# Substitutions in a nanobody designed against a Synechococcus excisionase family protein

The target is an excisionase family protein from an unclassified Synechococcus.

Target sequence: MSTTTPGLWVSTQHMAELLGIHRVTLQRLKKGGFFRGGHHFRMANPLAPRSNTVWHQQGVLLRVDTP

Starting nanobody, numbered sequentially along the chain: QVQLQESGGGLVAAGGSLRLSCAASGNITIDNLMGWYRQAPGKERELVASIIGNIIRVYADSVKGRFTISRDNAKNTVYLAMASLKPEDTAVYYCAASDDNEEGYIMDDEASYDYWGQGTQVTVSS

Here is the predicted structure of the unmutated complex.
């Protein structure tokens, strides 16, 4: 279930800081398929192909904790 | 330009523990993918564990709960702590690392790893 509460979907920079990696490294993991679009990340404006990527904070943290 | 040097392999009894180390020289940082592969006689080389940053880790199902990958960025070194070792863990263990790659990282695909060490033998006796 998706909500609009603050902190649920965060910037690439914020997500990288939470993970302890550089922003570029997070993008490399995204390109490599470590994260699932629509689930862990999405376009900030789905109608704008160049809009910024935003990240589901809890979803990403669960992904990195999954054995 | 990048060289990887494994150490810590050896002979150990089943149920025992070992810690492998891989020191990286050259331009490797926490933003490069690093990992351990192993190859047992007559088998294909397989991923054991991989790490990027300090907390993003992938493990082979066969080692989950027994092995831990970690890194020390000050020493530019990655470790594999192996516990509850079994005879089937006997293999040559290879350290591997990625280059800076705009194409992306696939943590469990050998194609993501550009540099490889010479390997260190781990033998687990029953």
């Amino acid at each position: 279930m998706s909500t609009t509460t603050p902190g649920l979907w965060v910037s690439t920079q914020h997500m990288a800081e939470l993970l302890g990696i550089h922003r570029v490294t997070l993008q490399r993991l995204k390109k490599g398929g470590f994260f699932r679009g629509g689930h862990h990340f999405r376009m900030a404006n789905p109608l704008a192909p160049r809009s910024n990527t935003v990240w589901h904070q809890q979803g990403v943290l669960l992904r990195v904790d999954t054995p | 330009q990048v060289q990887l040097q494994e150490s810590g392999g050896g002979l150990v009894a089943a149920g025992g523990s070992l810690r492998l180390s891989c020191a990286a020289s050259g331009n490797i940082t926490i933003d490069n993918l690093m990992g351990w592969y192993r190859q047992a006689p007559g088998k294909e080389r397989e991923l054991v564990a991989s790490i990027i940053g300090n907390i993003i880790r992938v493990y082979a199902d066969s080692v989950k709960g027994r092995f831990t990958i970690s890194r020390d960025n000050a020493k530019n070194t990655v470790y594999l702590a192996m516990a509850s070792l079994k005879p089937e863990d006997t293999a040559v263990y290879y350290c591997a690392a990625s280059d800076d790659n705009e194409e992306g990282y696939i943590m469990d695909d050998e194609a993501s790893y550009d540099y490889w060490g010479q390997g260190t033998q781990v033998t687990v006796s029953s």

All structures and outcomes described here are computational predictions, and none has been measured by experiment.

(1) The first mutant combines D31N and Y105E, with the starting design as the baseline. Binder Asp31, in CDR1, lies against target His22 and Thr25, hydrogen bonding to Thr25 and the His22 backbone. Binder Tyr105, in CDR3, rests on target Arg28 and makes two hydrogen bonds to it, one between backbones. The calculation strongly disfavors the pair and yields no reliable complex. Losing either the charge at 31 or the ring at 105 could be responsible.

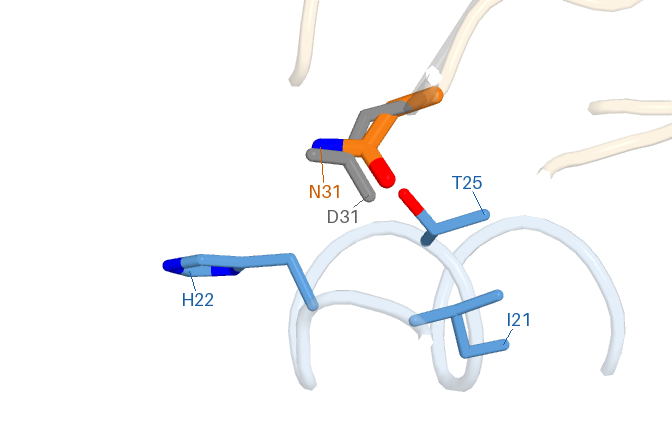
D31N beside target Ile21, His22 and Thr25, with the old side chain gray, the new one orange and the target residues blue. Here and below, any dashes link polar atoms that lie close in one sampled model; the text goes by what most predictions agree on, which may be fewer bonds.

(2) D31N now accompanies I55V and G104D. Binder Ile55, in CDR2, contacts target Leu19, while binder Gly104, in CDR3, only grazes target Arg28, Lys31 and Gly32. This mutant is disfavored, and its placement is uncertain. Having D31N in common with mutant 1 makes that substitution a suspect, although neither mutant isolates it.

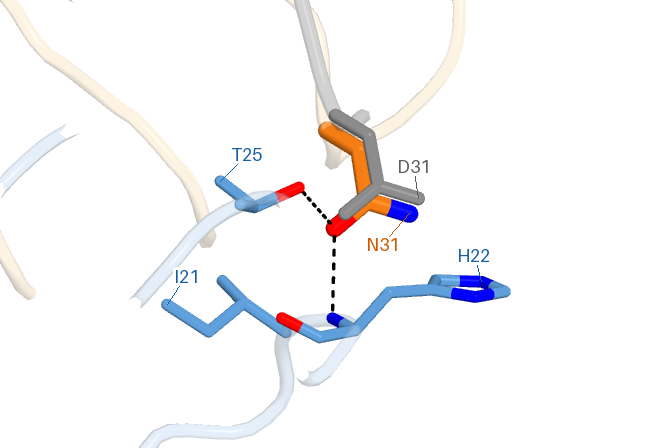
D31N with target Ile21, His22 and Thr25.

(3) Y105S alone replaces the binder ring that lies on target Arg28 with a small polar group. It is strongly disfavored by the calculation, with no dependable binding mode. Serine could still make the backbone hydrogen bond, so the tyrosine side chain probably supplies something important, such as a flat surface for the arginine.

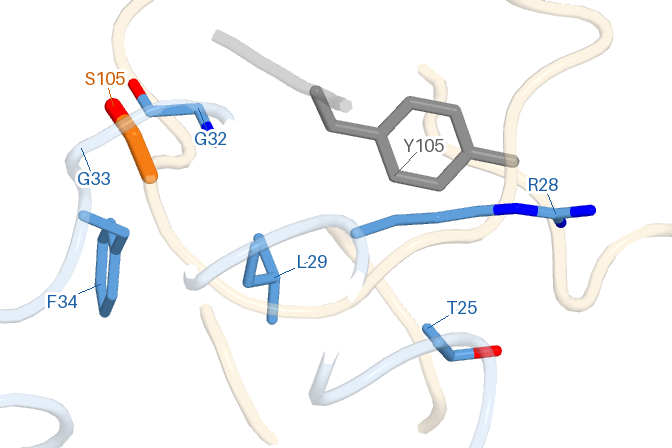
Y105S overlaid on the baseline pose, near target Thr25, Arg28 and Leu29.

(4) I55L moves the branch point of the binder side chain that touches target Leu19. The calculation is indifferent, and Ile55 stays. Leucine keeps the Leu19 contact, suggesting that either shape of this nonpolar side chain is adequate.

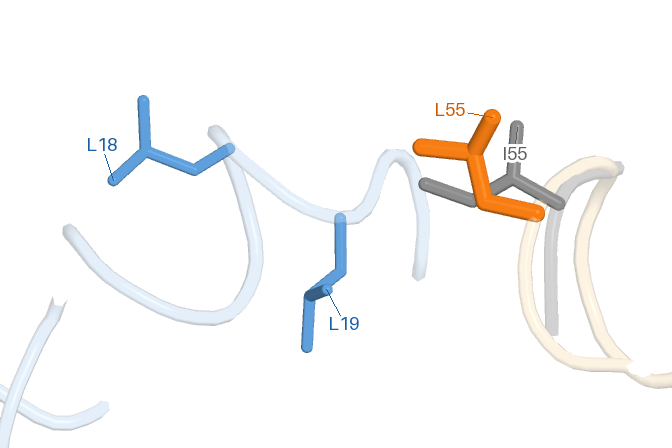
I55L with target Leu18 and Leu19.

(5) I55D puts a carboxylate at the same binder position, facing target Leu19. This substitution is heavily disfavored, and no clear pose emerges. A charged group against leucine would give up water without gaining a polar partner, which likely explains the contrast with I55L.

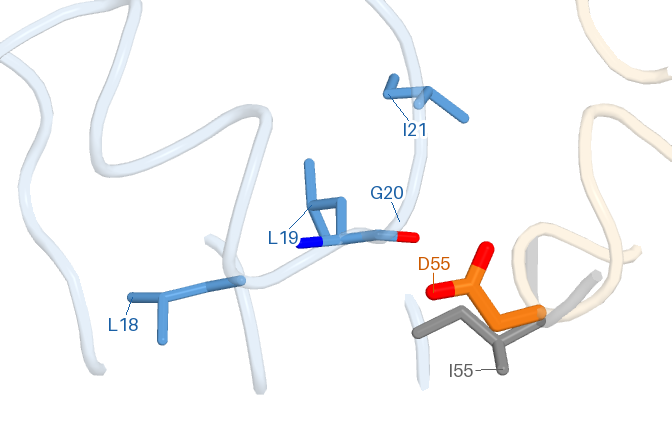
I55D overlaid on the baseline pose, near target Leu19 and Ile21.

(6) D31S shortens and neutralizes the binder residue that hydrogen bonds to target His22 and Thr25. The calculation disfavors it by a wide margin and cannot place the nanobody reliably. A single hydroxyl probably lacks the reach and the accepting atoms to serve both partners.

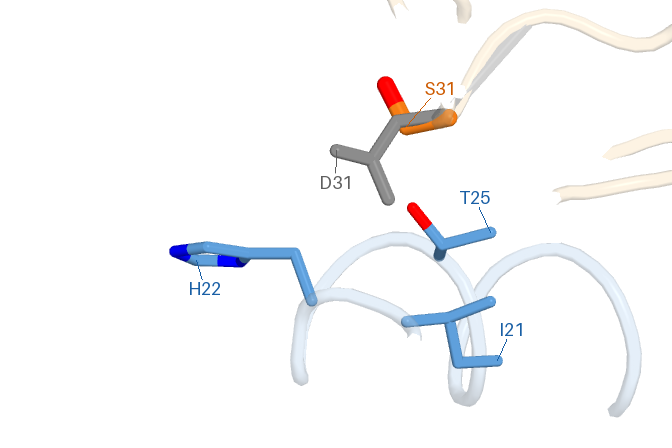
D31S overlaid on the baseline pose, near target Ile21, His22 and Thr25.

(7) D31F is paired with E102S. Binder Asp31 engages target His22 and Thr25, and binder Glu102, in CDR3, has a backbone hydrogen bond with target Lys31. The mutant is strongly disfavored, leaving the complex poorly defined. Phenylalanine cannot replace the aspartate's hydrogen bonds, a plausible cause, though E102S may contribute.

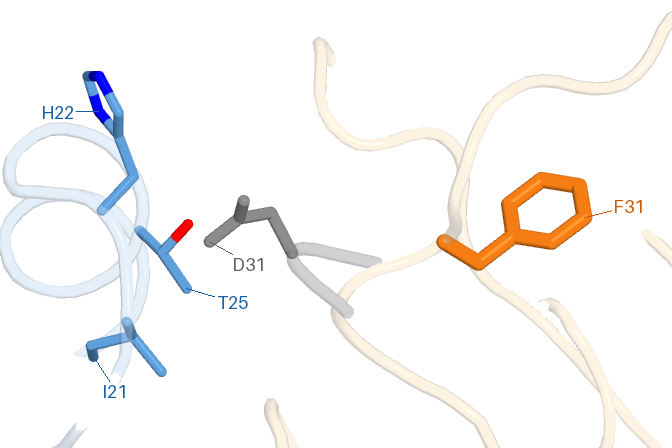
D31F overlaid on the baseline pose, near target Ile21, His22 and Thr25.

(8) D31E lengthens the binder side chain at target His22 and Thr25 by one methylene. It is strongly favored by the calculation and becomes the baseline. Glu31 preserves both hydrogen bonds, still lies against His22 and now also contacts target Ile21. The longer arm appears to position the carboxylate well while adding nonpolar contact. Binder Tyr105 loses one hydrogen bond to target Arg28, keeping the one between backbones.

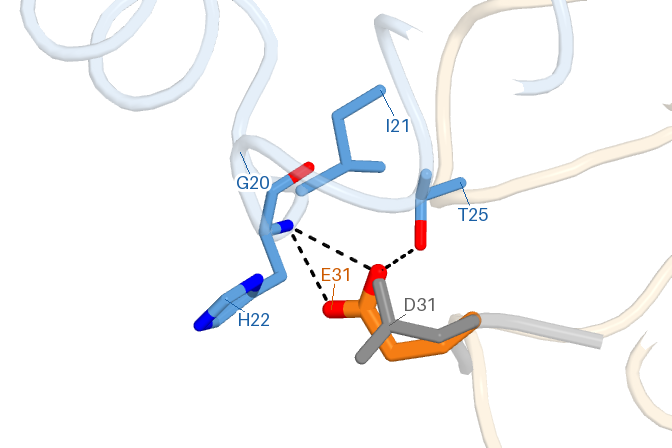
D31E with target Gly20, Ile21, His22 and Thr25.

(9) E102A and G104E shift an acidic side chain along CDR3. Binder Glu102 has the backbone hydrogen bond with target Lys31, and binder Gly104 makes only marginal contact nearby. The calculation favors the pair, and both are carried forward. Glu104 settles against target Lys31 and Gly32, while Ala102 makes a backbone hydrogen bond with target Arg28. At that arginine, binder Asp100 trades its salt bridge for a backbone hydrogen bond, and binder Tyr105 recovers its second bond. The loop may fit this basic helical surface better, but the two contributions cannot be separated.

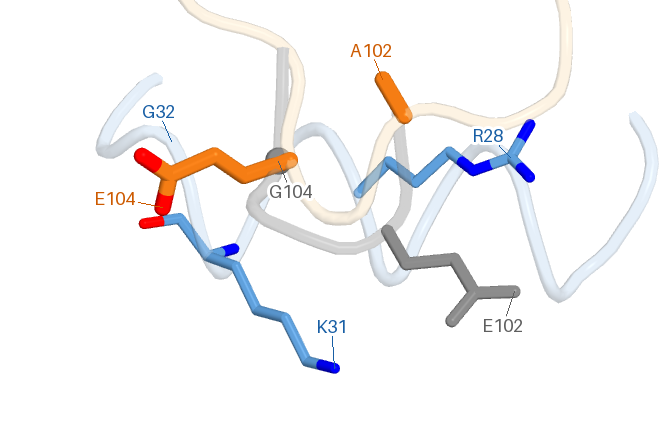
G104E and E102A with target Arg28, Lys31 and Gly32.

(10) This mutant carries I55V, D100K and Y105H. Binder Ile55 touches target Leu19, binder Asp100 has its backbone bond with target Arg28, and binder Tyr105 covers target Thr25 and Arg28. The combination is disfavored. Val55 only brushes target Leu19 and Val64. His105 keeps the Arg28 packing and backbone bond but loses the second bond and the Thr25 contact. Lys100 retains its backbone bond while bringing positive charge near the arginine. Reduced packing and repulsion are both possible causes.

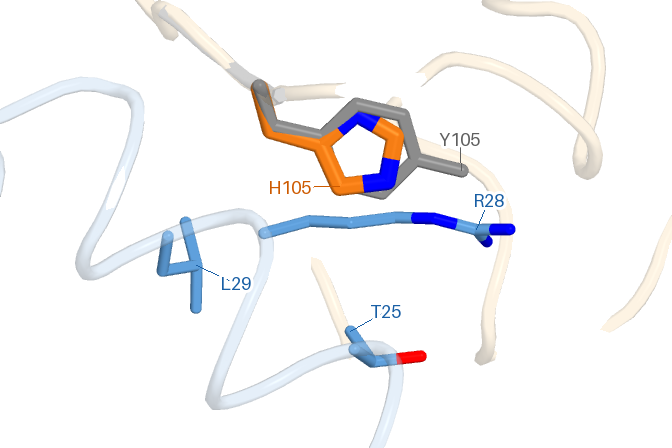
Y105H with target Thr25, Arg28 and Leu29.

(11) Y59H alters a binder CDR2 residue that rests on Pro67, the last residue of the target sequence. The calculation strongly disfavors it, and the pose becomes unreliable. Tyrosine often stacks well on proline, and the smaller, more polar histidine may do so poorly, although one contact hardly explains so large an effect.

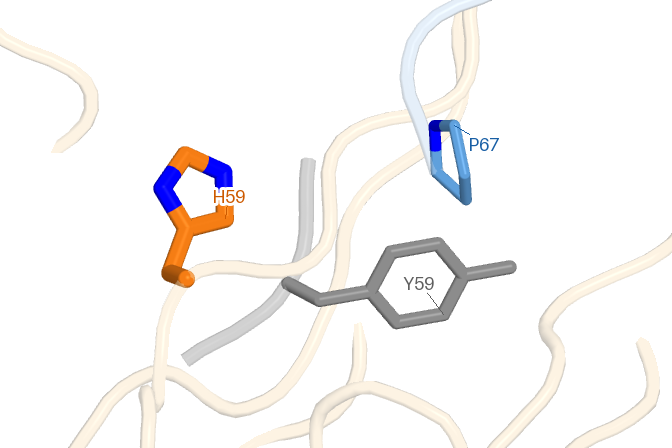
Y59H overlaid on the baseline pose, near target Pro67.

(12) E31H and Y105E change the binder residues at target Ile21, His22 and Thr25 and at target Thr25 and Arg28, respectively. Together they are heavily disfavored, with no trustworthy complex. Either could suffice, since the carboxylate at 31 and the ring at 105 are both removed.

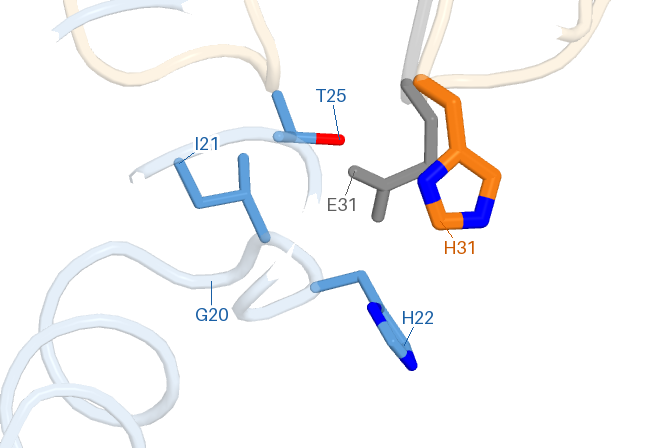
E31H overlaid on the baseline pose, near target Ile21, His22 and Thr25.

(13) E104W places a large aromatic group where the binder's glutamate meets target Lys31 and Gly32. The substitution is disfavored by the calculation. Trp104 touches the same two residues, so its bulk brings no new partner. The loss of negative charge near the lysine may account for the difference.

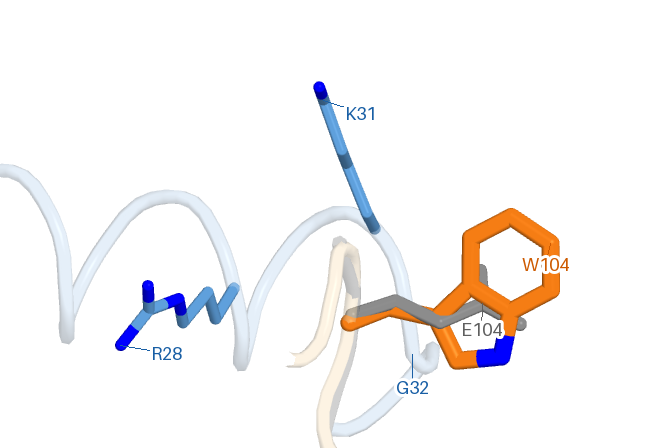
E104W with target Arg28, Lys31 and Gly32.

(14) E31D restores the starting residue and is combined with S112T. Binder Glu31 contacts target Ile21, His22 and Thr25, whereas binder Ser112, in CDR3, has no consistent target contact. The calculation disfavors this mutant. Asp31 keeps both hydrogen bonds but no longer reaches Ile21, and Thr112 finds no steady partner. Elsewhere, binder Tyr105 loses its second bond to target Arg28, and framework Lys64 of the binder gains contact with target Pro67. In light of mutant 8, the shorter acid is the likelier cause.

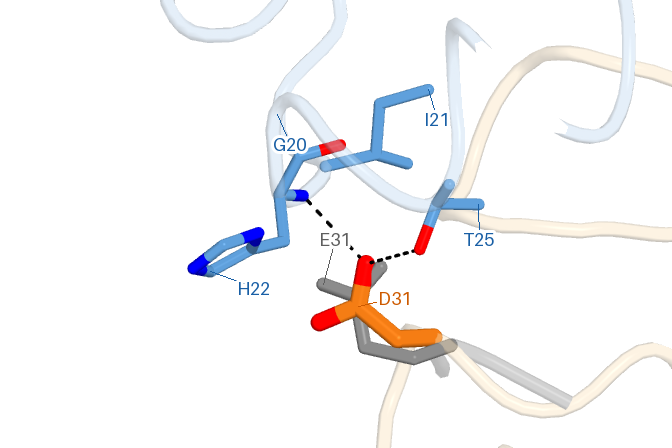
E31D with target Gly20, Ile21, His22 and Thr25.

(15) I56F, V58I and M107E all affect one nonpolar patch. In CDR2, binder Ile56 contacts target Leu19, Leu29, Phe34 and Val64, and binder Val58 touches Phe34. From CDR3, binder Met107 meets Leu29 and Phe34. The mutant is strongly disfavored and has no well-defined pose. Crowding by the larger residues or a charge at 107 could disrupt the patch, but neither is tested alone.

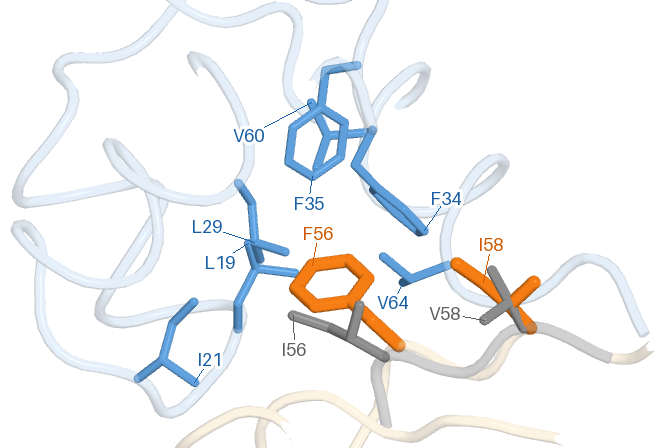
I56F and V58I overlaid on the baseline pose, near target Leu19, Leu29, Phe34 and Val64.

(16) I52V, E103D and E104D each remove one carbon. Binder Ile52, in CDR2, contacts target Thr25 and Leu29. Binder Glu103 skims target Arg28 and Lys31, and binder Glu104 lies against target Lys31 and Gly32. The set is favored by the calculation and forms the new baseline. Val52 keeps only Leu29, while both aspartates retain their predecessors' contacts. Binder Ile55 gains target Val64, and binder Tyr105 gains target Leu29 while losing its second bond to Arg28. The shorter side chains may let their neighbors settle closer, though no single substitution can be credited.

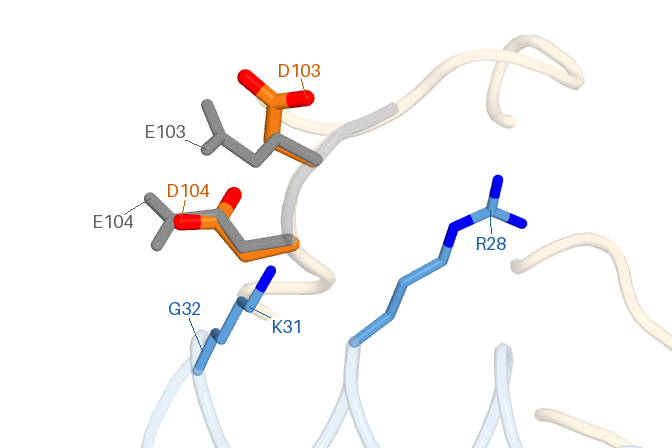
E104D and E103D with target Arg28, Lys31 and Gly32.

(17) D103S removes a binder charge that lies at the fringe of target Arg28 and Lys31. The calculation shows no real preference, so Asp103 is retained. Ser103 is equally peripheral, and binder Asp104 loses contact with target Gly32 at no evident cost. Charge at 103 seems to matter little.

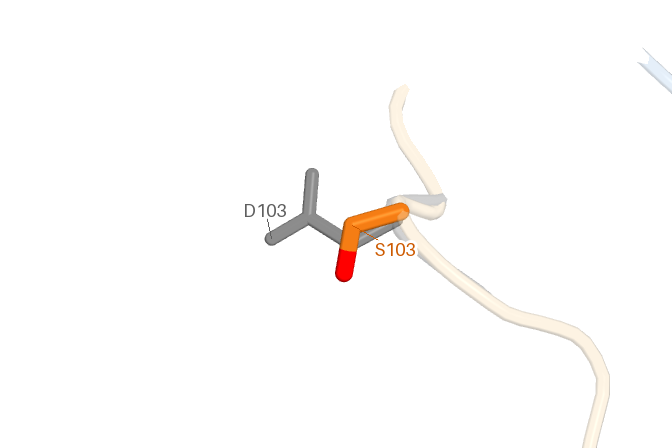
D103S, with no target residue close enough to be drawn.

(18) D104V and Y105D change adjacent binder residues. Asp104 contacts target Lys31 and Gly32, while Tyr105 spans target Thr25, Arg28 and Leu29. The pair is strongly disfavored, and the nanobody has no reliable placement. Given mutant 3, loss of the ring could be enough, although removing the acid at 104 may add to it.

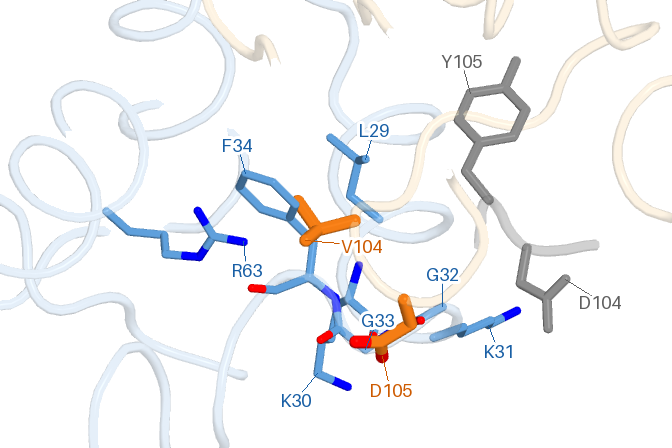
Y105D and D104V overlaid on the baseline pose, near target Leu29, Lys31 and Gly32.

(19) Y105N puts an amide in place of the binder ring that covers target Thr25, Arg28 and Leu29. The calculation disfavors it strongly and gives no credible pose. As with serine, hydrogen-bonding ability apparently cannot make up for the missing aromatic surface.

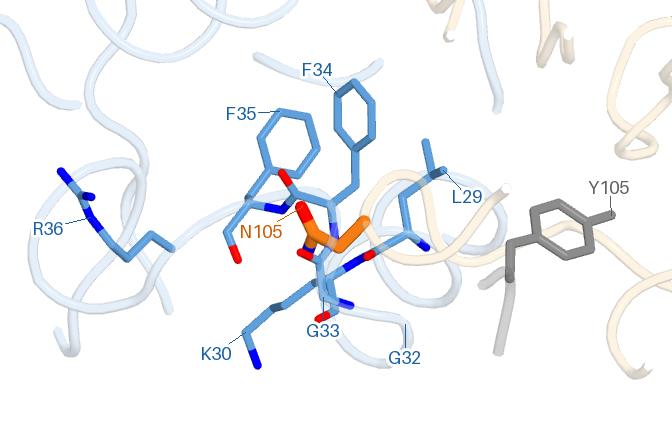
Y105N overlaid on the baseline pose, near target Leu29, Gly32 and Phe34.

The best design overall is mutant 16, which differs from the start by D31E, I52V, E102A, E103D and G104D. It is strongly favored over the starting design, and its interface is predicted with confidence.

Final sequence: QVQLQESGGGLVAAGGSLRLSCAASGNITIENLMGWYRQAPGKERELVASIVGNIIRVYADSVKGRFTISRDNAKNTVYLAMASLKPEDTAVYYCAASDDNADDYIMDDEASYDYWGQGTQVTVSS

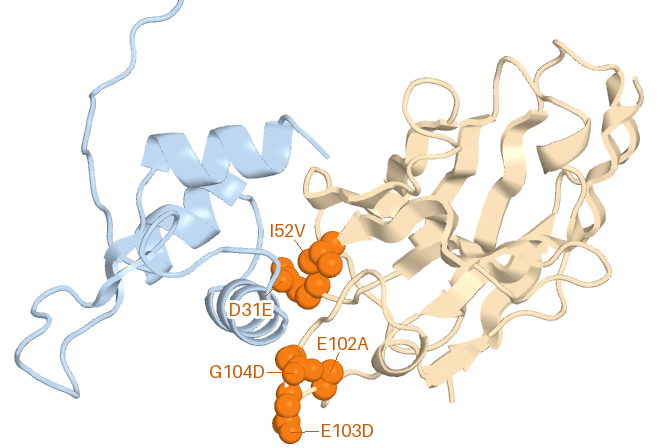
The whole final complex, with the target pale blue, the binder pale orange and the side chains that differ from the start as orange spheres.

Against this target, the predictions favor a carboxylate at binder position 31, preferably glutamate, which hydrogen bonds to target Thr25 and the His22 backbone and also reaches Ile21. They favor tyrosine at 105, lying across target Thr25, Arg28 and Leu29. Its backbone bond to Arg28 persists in every improved design, whereas its second bond appears dispensable. Nearby, binder positions 100 and 102 make backbone hydrogen bonds with Arg28, and an acid at 104 suits target Lys31.

The target's hydrophobic patch of Leu19, Leu29, Phe34 and Val64 is best served in these models by nonpolar residues at binder positions 52, 55, 56, 58 and 107, with isoleucine or leucine at 55. Tyrosine is preferred at 59, against target Pro67, while 103 tolerates serine. The predictions argue against losing the acid at 31, small polar residues at 105, aspartate at 55, histidine at 59 and tryptophan at 104. On evidence from combined substitutions only, they also discourage adding bulk or charge at the center of the hydrophobic patch.